# A helical minibinder against a YCII-related domain-containing protein

The binder covers a surface where a helix of the target, a YCII-related domain-containing protein, lies beside several strands and their neighboring loops. The binder is 92 residues long and meets this surface with helices 1 and 3. All structures and effects on binding described here are computed, not measured.

Target sequence, possibly one domain of the protein: MTQYLLAVHHSEDDETPSPDEMQKAYRQVDEFNKELQASGAWVFAGGLHPPSSATVVRSQGGDVLTTDGPFAETKEQLGGFWIIEVADLDAALSWAGKASAACMGPVEVRPFQEEPDA

Starting binder: HDEEEEEEEEDEEDESNFRFNFSFFQGRMDSAIDKLIREDKDKNPEVFEMLKEAREILERKFERAFREISKELFDEAFEFWAEVVREVEKRR

Predicted starting complex, target first:
Amino acid sequence: MTQYLLAVHHSEDDETPSPDEMQKAYRQVDEFNKELQASGAWVFAGGLHPPSSATVVRSQGGDVLTTDGPFAETKEQLGGFWIIEVADLDAALSWAGKASAACMGPVEVRPFQEEPDA
Amino acid sequence: HDEEEEEEEEDEEDESNFRFNFSFFQGRMDSAIDKLIREDKDKNPEVFEMLKEAREILERKFERAFREISKELFDEAFEFWAEVVREVEKRR
């Protein structure tokens, strides 16, 4: 079993879903979350506050500097994530495909470094 | 396993599930309003001002829904957002 990060991103350049499409996405994500939990693959998940709430902290030349906003000023920004535990990458990609369809957006899949078996 | 422990774990998962859904969909709805504001700024002054007011109202609705961890209040904010979007489409 390996843990994977499924990271959800949104882009302001994408067409905004209609109210009906947004309602459908909400129901689909809620159903996806329940399905993932029932499968036993759910480890942890979290939604994040919008990128406007982010702060970047850097140490430069002996000073600590803080900058409001997300690390990268791009239009695609992390909105939330799941951590899942499944047998392999193929299983993780299968869940990610369902997540992406439900969220109507891209989902980045990143494997965690291996942990010793318990 | 005692049922009380399972209920506590389910409550934590429900709260985490709510927080994920809240943040993800609040962000989508805020972005939609911000995009409409940019699109109507120079074309439709009346719509532009309506959208700015709606944005502030929506922010307060989301703040309350999150503070109370209330799906019902979140659904109310969602419906308000939907009504605003539909009204803009009618006026364009």
């Amino acid at each position: 079993m390996t843990q994977y990060l499924l990271a959800v991103h949104h882009s302001e350049d994408d067409e905004t879903p209609s109210p009906d499409e947004m309602q459908k996405a909400y129901r689909q994500v809620d159903e996806f979350n329940k399905e993932l939990q029932a499968s036993g693959a759910w480890v942890f998940a979290g939604g994040l506050h919008p990128p406007s709430s982010a702060t970047v902290v850097r140490s430069q030349g002996g000073d600590v500097l803080t900058t409001d906003g997300p690390f990268a000023e791009t239009k695609e920004q992390l909105g939330g994530f799941w951590i899942i535990e499944v047998a392999d990458l193929d299983a993780a990609l299968s869940w990610a495909g369902k997540a992406s369809a439900a969220c109507m957006g891209p989902v980045e899949v990143r494997p965690f470094q291996e942990e010793p078996d318990a | 396993h005692d049922e009380e422990e399972e209920e506590e774990e389910e409550d934590e998962e429900d709260e985490s599930n709510f927080r994920f859904n809240f943040s993800f969909f609040q962000g989508r709805m805020d972005s939609a309003i911000d995009k409409l504001i940019r699109e109507d700024k120079d074309k439709n002054p009346e719509v532009f001002e309506m959208l700015k007011e709606a944005r502030e109202i929506l922010e307060r609705k989301f703040e309350r829904a999150f503070r109370e961890i209330s799906k019902e209040l979140f659904d109310e904010a969602f419906e308000f957002w939907a009504e605003v979007v539909r009204e803009v489409e009618k006026r364009r």

All substitutions are in the binder. Each mutant is made from the parent, the best design so far, and compared with it.

## Along helix 1

Can you tell me if p.Ser23Asn/p.Met29Glu compromises binding?

Result: Yes, predicted binding is severely compromised. In the parent, Ser23 rests against target Gly47, in a strand, and Met29 only grazes target Met22. The mutant cannot be placed on the target with confidence, so there are no new contacts to read, and neither substitution can be singled out.

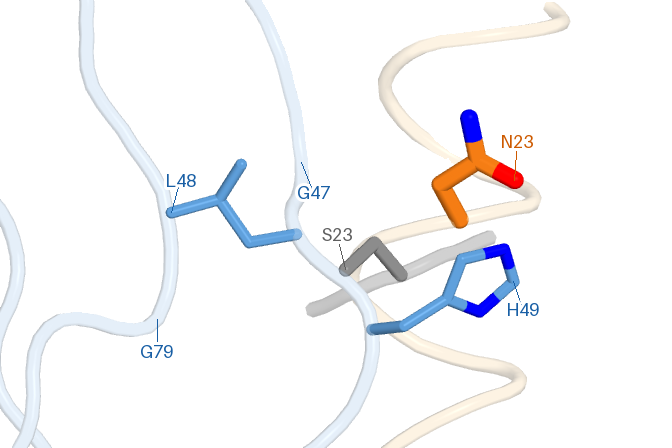
Close-up of p.Ser23Asn, with the old side chain gray, the new one orange, and target Gly47, Leu48, His49 and Gly79 blue. Here and below, any dashes link polar atoms that lie close in one sampled model; some don't hold up in repeat predictions, and the text doesn't count them.

Assuming p.Asn21Met/p.Arg86Val were built, would it beat the parent?

Result: Most likely, yes; predicted binding improves. Asn21 touches target Tyr26 and hydrogen-bonds to target Asn33, whereas Met21 lies along target Tyr26, Val29 and Asp30. In helix 3, Val86 gives up arginine's salt bridge to target Asp20 and only brushes target Pro19. A greasy side chain plausibly suits the Tyr26 and Val29 patch, though the substitutions are not tested separately. This mutant becomes the parent.

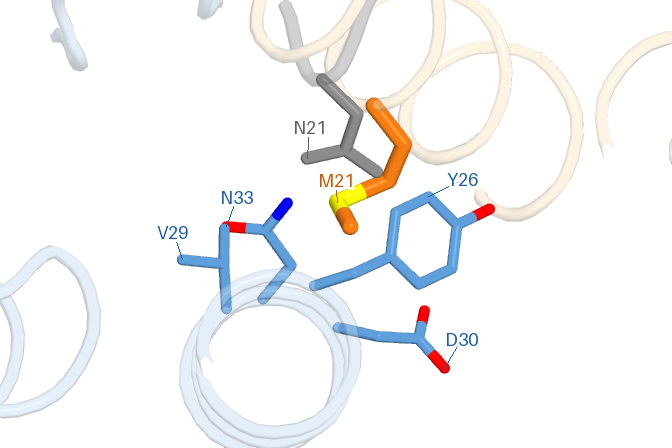
Close-up of p.Asn21Met with target Tyr26, Val29, Asp30 and Asn33.

Would the binder bind better or worse after p.Arg28His?

Result: Worse, by the prediction. Both side chains contact target His10 and Met22, but binder Lys35 loses its hydrogen bond to the backbone of target Asp14. Arginine's reach or charge may matter, although the local contacts do not show how. The parent stays.

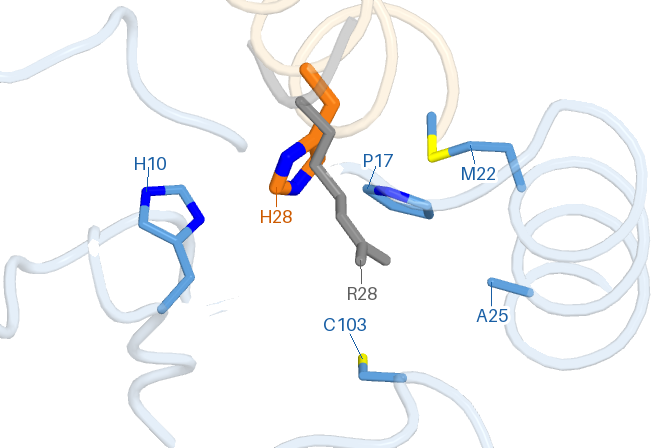
Close-up of p.Arg28His with target His10, Pro17, Met22, Ala25 and Cys103.

Does p.Gly27Trp/p.Met29Val compromise binding?

Result: Yes, predicted binding falls sharply. Gly27 scarcely meets target Leu48 and Pro50, while Trp27 presses against target His10, Pro50, Pro51, Gln77 and Gly79. Val29 remains as marginal as methionine. Meanwhile, binder Phe24 loses target Gly47 and Gly80, and binder Trp81 loses target Met22. The bulky ring may gain its contacts by displacing more useful ones. The pair is dropped.

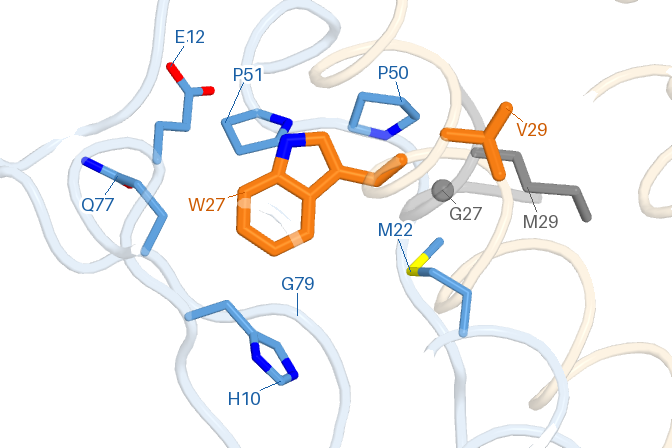
Close-up of p.Gly27Trp/p.Met29Val with target His10, Glu12, Met22, Pro50, Pro51, Gln77 and Gly79.

If p.Ser23Leu/p.Phe25Gly were built, would it outdo the parent?

Result: Probably not; it is predicted to fall far short. Leu23 still touches target Gly47 but cannot make the backbone hydrogen bond that serine makes in this parent. Gly25 has no side chain to replace the ring that covers target Met22, Ala25, Tyr26 and Val29, and glycine also tends to loosen helices. Either loss could contribute, and neither substitution is kept.

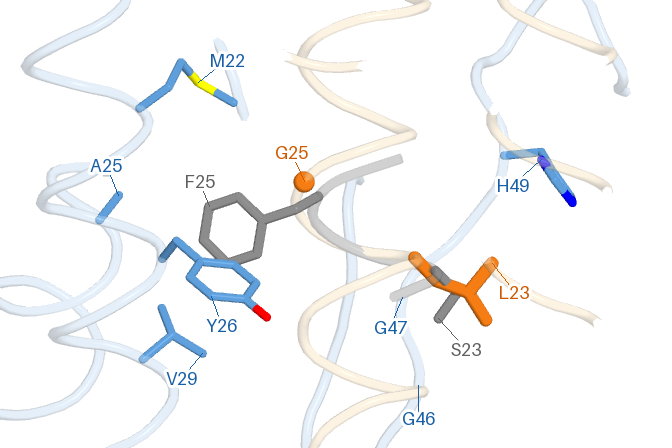
Close-up of p.Ser23Leu/p.Phe25Gly with target Met22, Ala25, Tyr26, Val29, Gly46, Gly47 and His49.

## Around target Met22

Would binding be better or worse after p.Phe78Met/p.Phe80Lys?

Result: Neither; predicted binding is similar. In helix 3, Phe78 spans target Met22, Gln23 and Tyr26, and Met78 keeps only the first two. Position 80 has no lasting target contact with either side chain. New contacts from binder Lys71 to target Tyr26 and binder Trp81 to target Ser18 may offset the loss. The parent is unchanged.

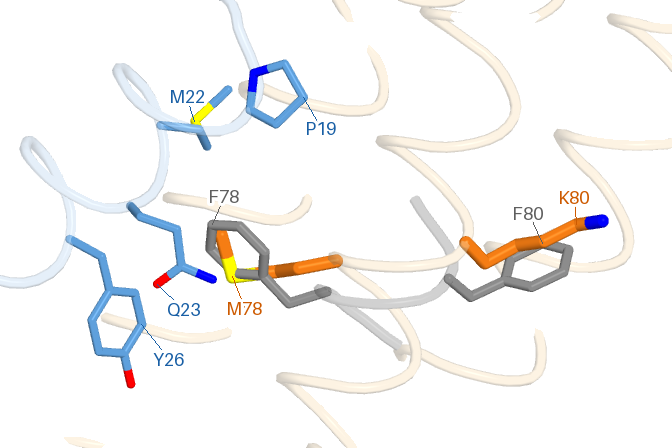
Close-up of p.Phe78Met/p.Phe80Lys with target Pro19, Met22, Gln23 and Tyr26.

Does p.Phe78Met alone compromise binding?

Result: Yes, predicted binding weakens. Methionine again misses target Tyr26, this time with no gains elsewhere, suggesting that phenylalanine's broad ring fits better. Lys80 apparently compensates in the double mutant, though not through any contact of its own. Phe78 stays.

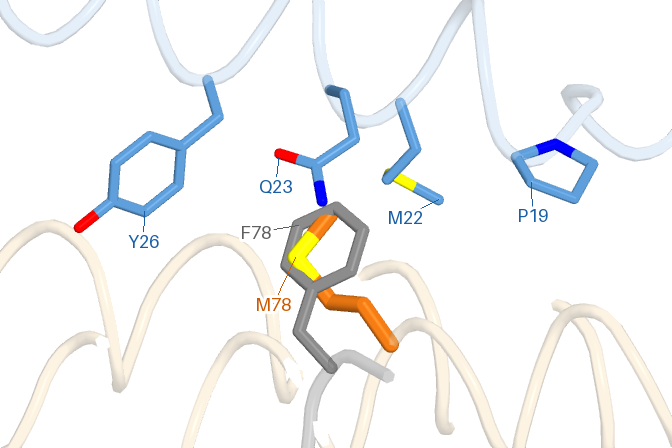
Close-up of p.Phe78Met with target Pro19, Met22, Gln23 and Tyr26.

Assuming p.Phe25His/p.Lys35His were built, would it beat the parent?

Result: Probably not; predicted binding is much weaker. In helix 1, His25 retains target Ala25, Tyr26 and Val29 but loses target Met22. His35 merely skims the nearby target loop, without lysine's hydrogen bond to the Asp14 backbone. Binder Phe24 and Phe78 also lose contacts. A smaller, more polar ring probably suits the hydrophobic patch at position 25 poorly, but His35 may share the blame. Both are discarded.

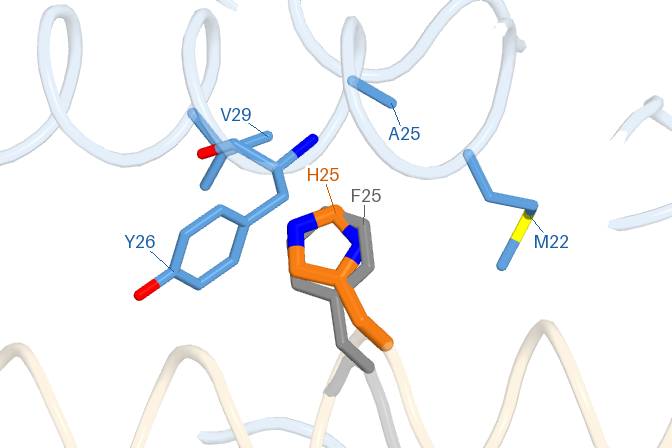
Close-up of p.Phe25His with target Met22, Ala25, Tyr26 and Val29.

## Around target Gly47 and Tyr26

Would the binder bind better or worse after p.Ser23Gln?

Result: Better, according to the prediction. Like serine, glutamine lies against target Gly47 and hydrogen-bonds to its backbone. Its longer, flexible side chain may reach the strand more comfortably. That is conjecture, since no contact is gained, while binder Glu13 and Phe24 each lose one. Gln23 is carried into the new parent.

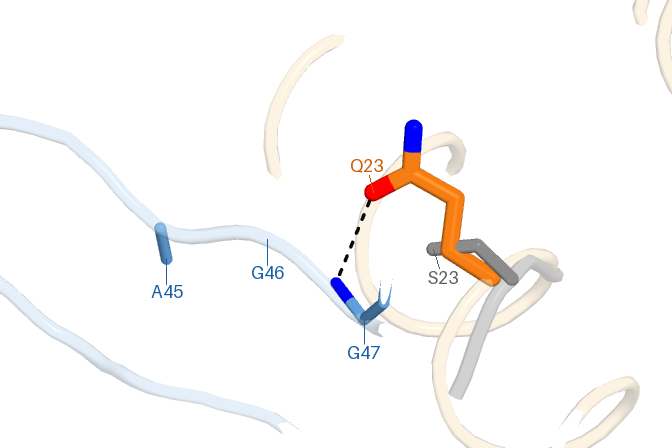
Close-up of p.Ser23Gln with target Ala45, Gly46 and Gly47.

Can you tell me if p.Met21Leu/p.Asp75Glu compromises binding?

Result: No, predicted binding is intact and about the same. Leu21 covers the same target Tyr26, Val29 and Asp30 as methionine. In helix 3, Glu75 touches and hydrogen-bonds to target Tyr26, where aspartate has no stable contact in this parent. Binder Lys71 gains a salt bridge to target Asp30 but nears the like-charged target Lys34, and binder Arg38 loses its bridge to target Glu12. These changes may cancel out. The parent stays.

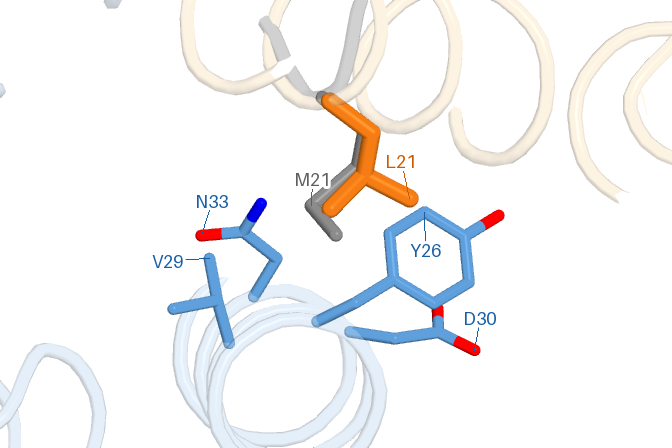
Close-up of p.Met21Leu with target Tyr26, Val29, Asp30 and Asn33.

Were p.Met21Leu/p.Gly27Pro built, would it beat the parent?

Result: Most likely, yes; predicted binding is stronger. Leu21 again keeps methionine's contacts, while Pro27 loses glycine's faint touch on target Leu48 and Pro50. Binder Lys71 settles against target Asp30 with a salt bridge, although binder Lys35 and Arg38 lose their polar links to the target. Proline can bend a helix and might reposition this one, but it is never tested alone. Both substitutions enter the parent.

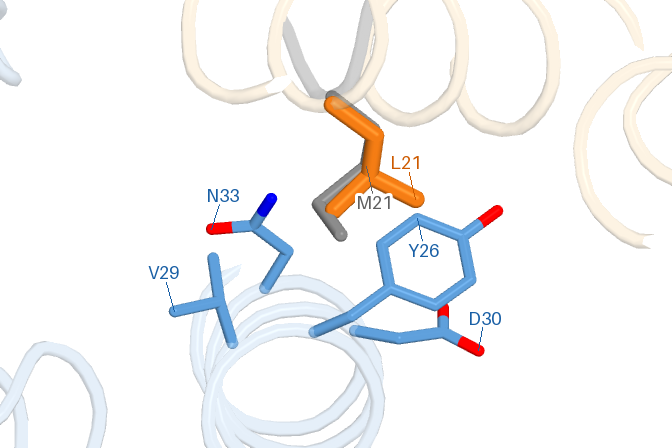
Close-up of p.Met21Leu, from the mutant that also carries Pro27, with target Tyr26, Val29, Asp30 and Asn33.

## The flanks of the interface

Would binding be better or worse after p.Asn17Glu/p.Phe78Tyr?

Result: Far worse, as modelled. In helix 1, Asn17 hydrogen-bonds to target Asp30 and Asn33. Glu17 loses both bonds and brings a negative charge close to that aspartate. Tyr78 gains hydrogen bonds to the backbone of target Pro19 and Gln23 but loses target Tyr26. Charge repulsion is a plausible cause, though tyrosine may also cost something. The pair is dropped.

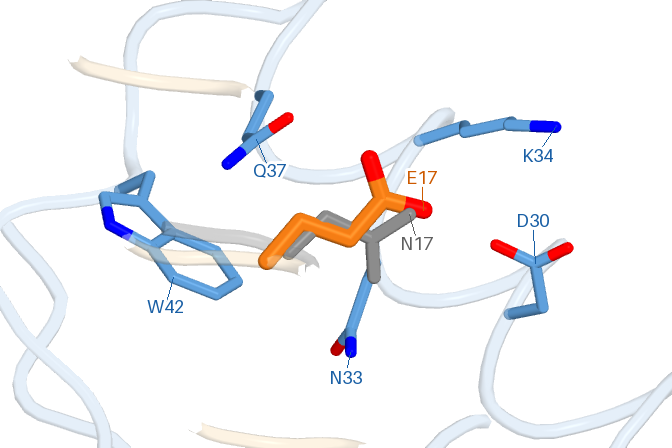
Close-up of p.Asn17Glu with target Asp30, Asn33, Lys34, Gln37 and Trp42.

Does p.Ser16Lys/p.Trp81Tyr compromise binding?

Result: No, predicted binding holds about level. In helix 1, Lys16 leans on target Trp42 as serine does. In helix 3, Tyr81 keeps tryptophan's contact with target Met22 but not with target Pro19, which binder Val86 also loses. Some loosening around that proline seems tolerable. The parent is retained.

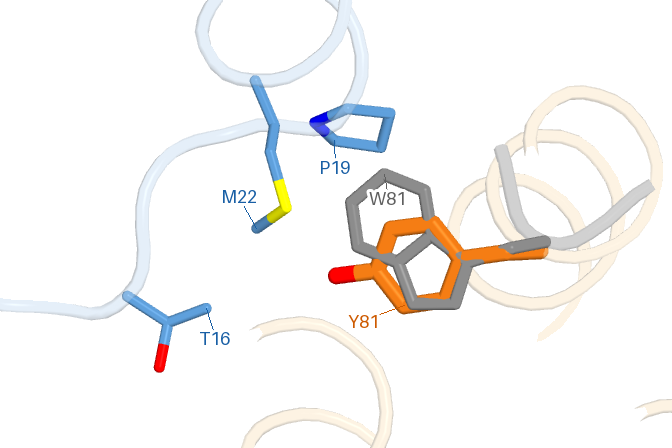
Close-up of p.Trp81Tyr with target Thr16, Pro19 and Met22.

Assuming p.Val84Ile/p.Val85Met were built, would it beat the parent?

Result: Probably not; they are predicted to be even. Near the end of helix 3, position 84 stays off the target, and Met85 touches target Pro19 just as valine does. The extra hydrophobic bulk finds no new partner, and both valines remain.

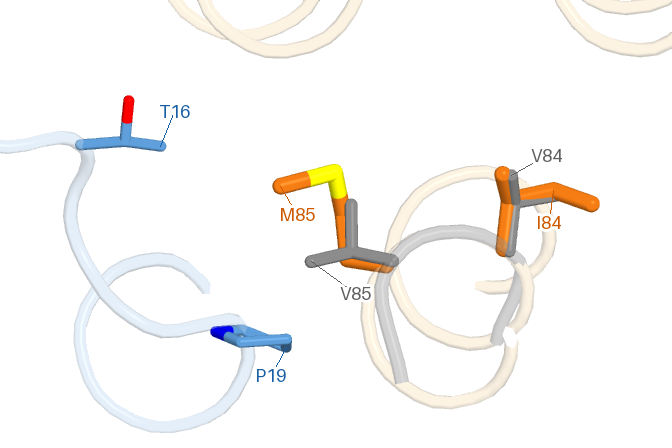
Close-up of p.Val84Ile/p.Val85Met with target Thr16 and Pro19.

Would the binder bind better or worse after p.Glu13Ile/p.Phe74Leu?

Result: Worse, the prediction suggests. Early in helix 1, Ile13 preserves glutamate's contact and backbone hydrogen bond with target Gln37. In helix 3, Leu74 still meets target Tyr26. Elsewhere, despite some new contacts, binder Phe25 and Arg28 lose target Met22, and binder Phe78 loses target Gln23. The cost may lie in this shifted packing, which cannot be traced to either substitution. The parent stays.

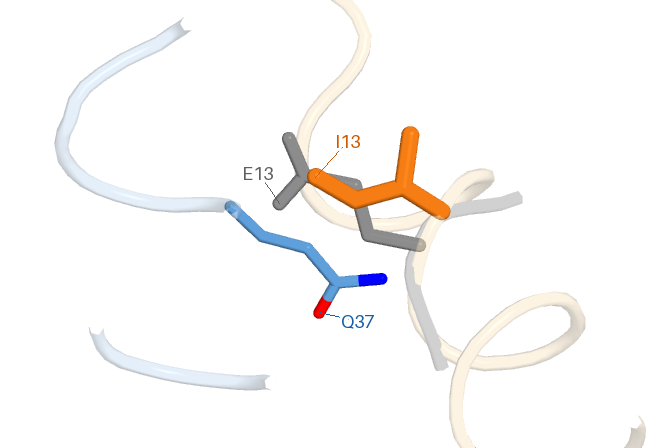
Close-up of p.Glu13Ile with target Gln37.

Can you tell me if p.Ser16Met/p.Asn17Gln compromises binding?

Result: Yes, the predicted loss is large. Met16 hardly reaches target Trp42. Gln17 abandons target Asp30 and Asn33 to bond with target Gln37, which loses its hydrogen bond to the backbone of binder Glu13. Glutamine, like glutamate, is one carbon longer than asparagine, so length may matter here as well as charge, although neither is tested alone. Neither substitution is kept.

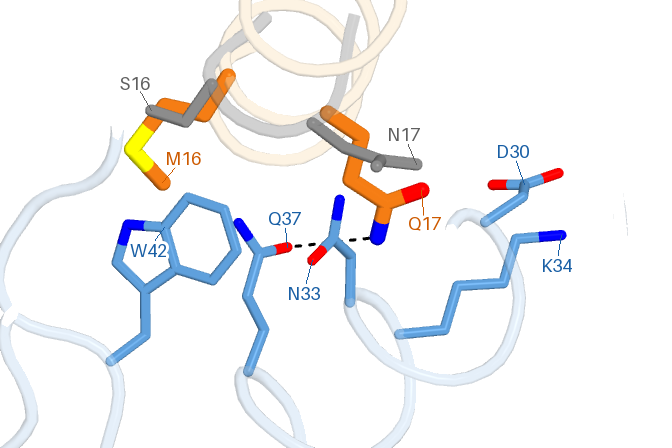
Close-up of p.Ser16Met/p.Asn17Gln with target Asp30, Asn33, Lys34, Gln37 and Trp42.

If p.Ser16Lys were built alone, would it outdo the parent?

Result: Probably not; predicted binding is about equal. Lysine preserves serine's contact with target Trp42, and nothing else changes. This also suggests that Tyr81 is roughly neutral in the earlier pairing. Ser16 remains.

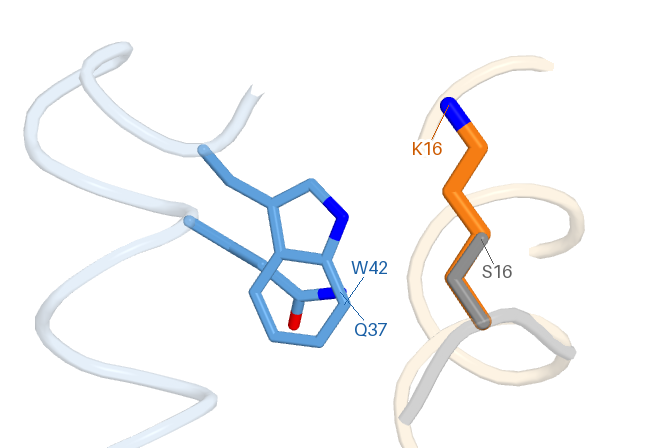
Close-up of p.Ser16Lys with target Gln37 and Trp42.

## The middle of helix 1

Would binding be better or worse after p.Gln23Thr?

Result: Worse, by the prediction. Threonine keeps the contact and hydrogen bond with target Gly47, but neighboring binder Phe24 loses target His10. Serine and threonine both make the bond and both trail glutamine, so a short side chain may hold the helix in a less favorable position. Gln23 stays.

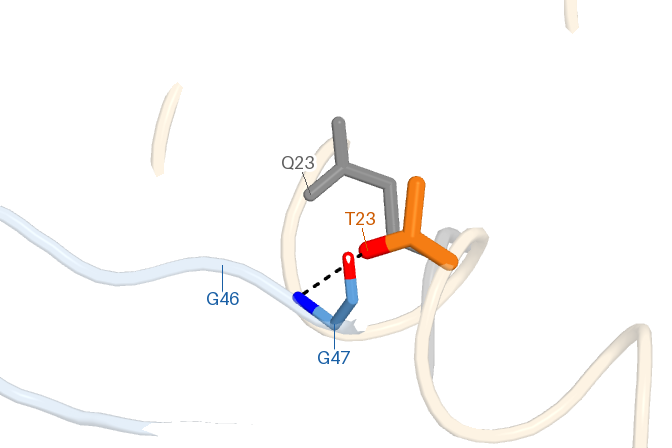
Close-up of p.Gln23Thr with target Gly46 and Gly47.

Does p.Leu21Ile compromise binding?

Result: Yes, predicted binding drops steeply. Isoleucine keeps target Tyr26 and Asp30 but misses target Val29. Binder Lys71 also stops resting on target Asp30 and approaches target Lys34. Methionine and leucine both reach the valine, so isoleucine's branch close to the backbone probably gives it the wrong shape, despite its similar hydrophobicity. Leu21 stays.

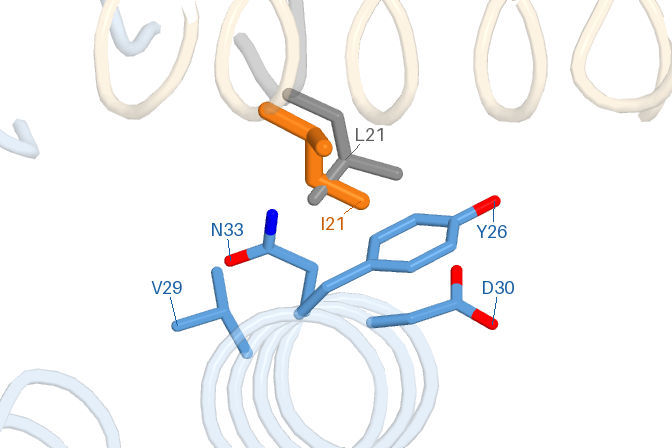
Close-up of p.Leu21Ile with target Tyr26, Val29, Asp30 and Asn33.

## What this target wants from a binder

The best design carries p.Asn21Leu/p.Ser23Gln/p.Gly27Pro/p.Arg86Val relative to the start. Its predicted binding is far better, and its interface is modelled with confidence.

Final binder: HDEEEEEEEEDEEDESNFRFLFQFFQPRMDSAIDKLIREDKDKNPEVFEMLKEAREILERKFERAFREISKELFDEAFEFWAEVVVEVEKRR

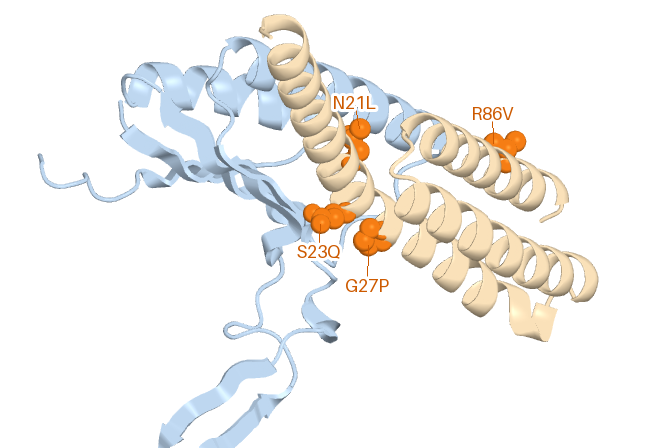
The whole final complex, with the target pale blue, the binder pale orange and the side chains that differ from the start as orange spheres.

The predictions favor a hydrophobic center. Binder Phe20 and Phe24 lie on the target's strands and are never varied, while binder Phe25 and Phe78 cover the target helix around Met22 and Tyr26. Binder position 21 does best with leucine or methionine, which reach target Val29.

Around this center, they favor binder Gln23 bonding to the target Gly47 backbone, binder Asn17 bonding to target Asp30 and Asn33, and binder Arg28 beside target His10 and Met22. In the final design, binder Lys71 also pairs with target Asp30, and binder Asp75 with target Tyr26. Binder positions 16, 81, 84 and 85 accept at least some variation.

On the binder, the predictions argue against Ile21, Thr23, His28 and Met78 on its own. With less certainty, because each comes with a second substitution, they also discourage a bulky ring at 27, a smaller or more polar residue at 25, and a longer or acidic one at 17.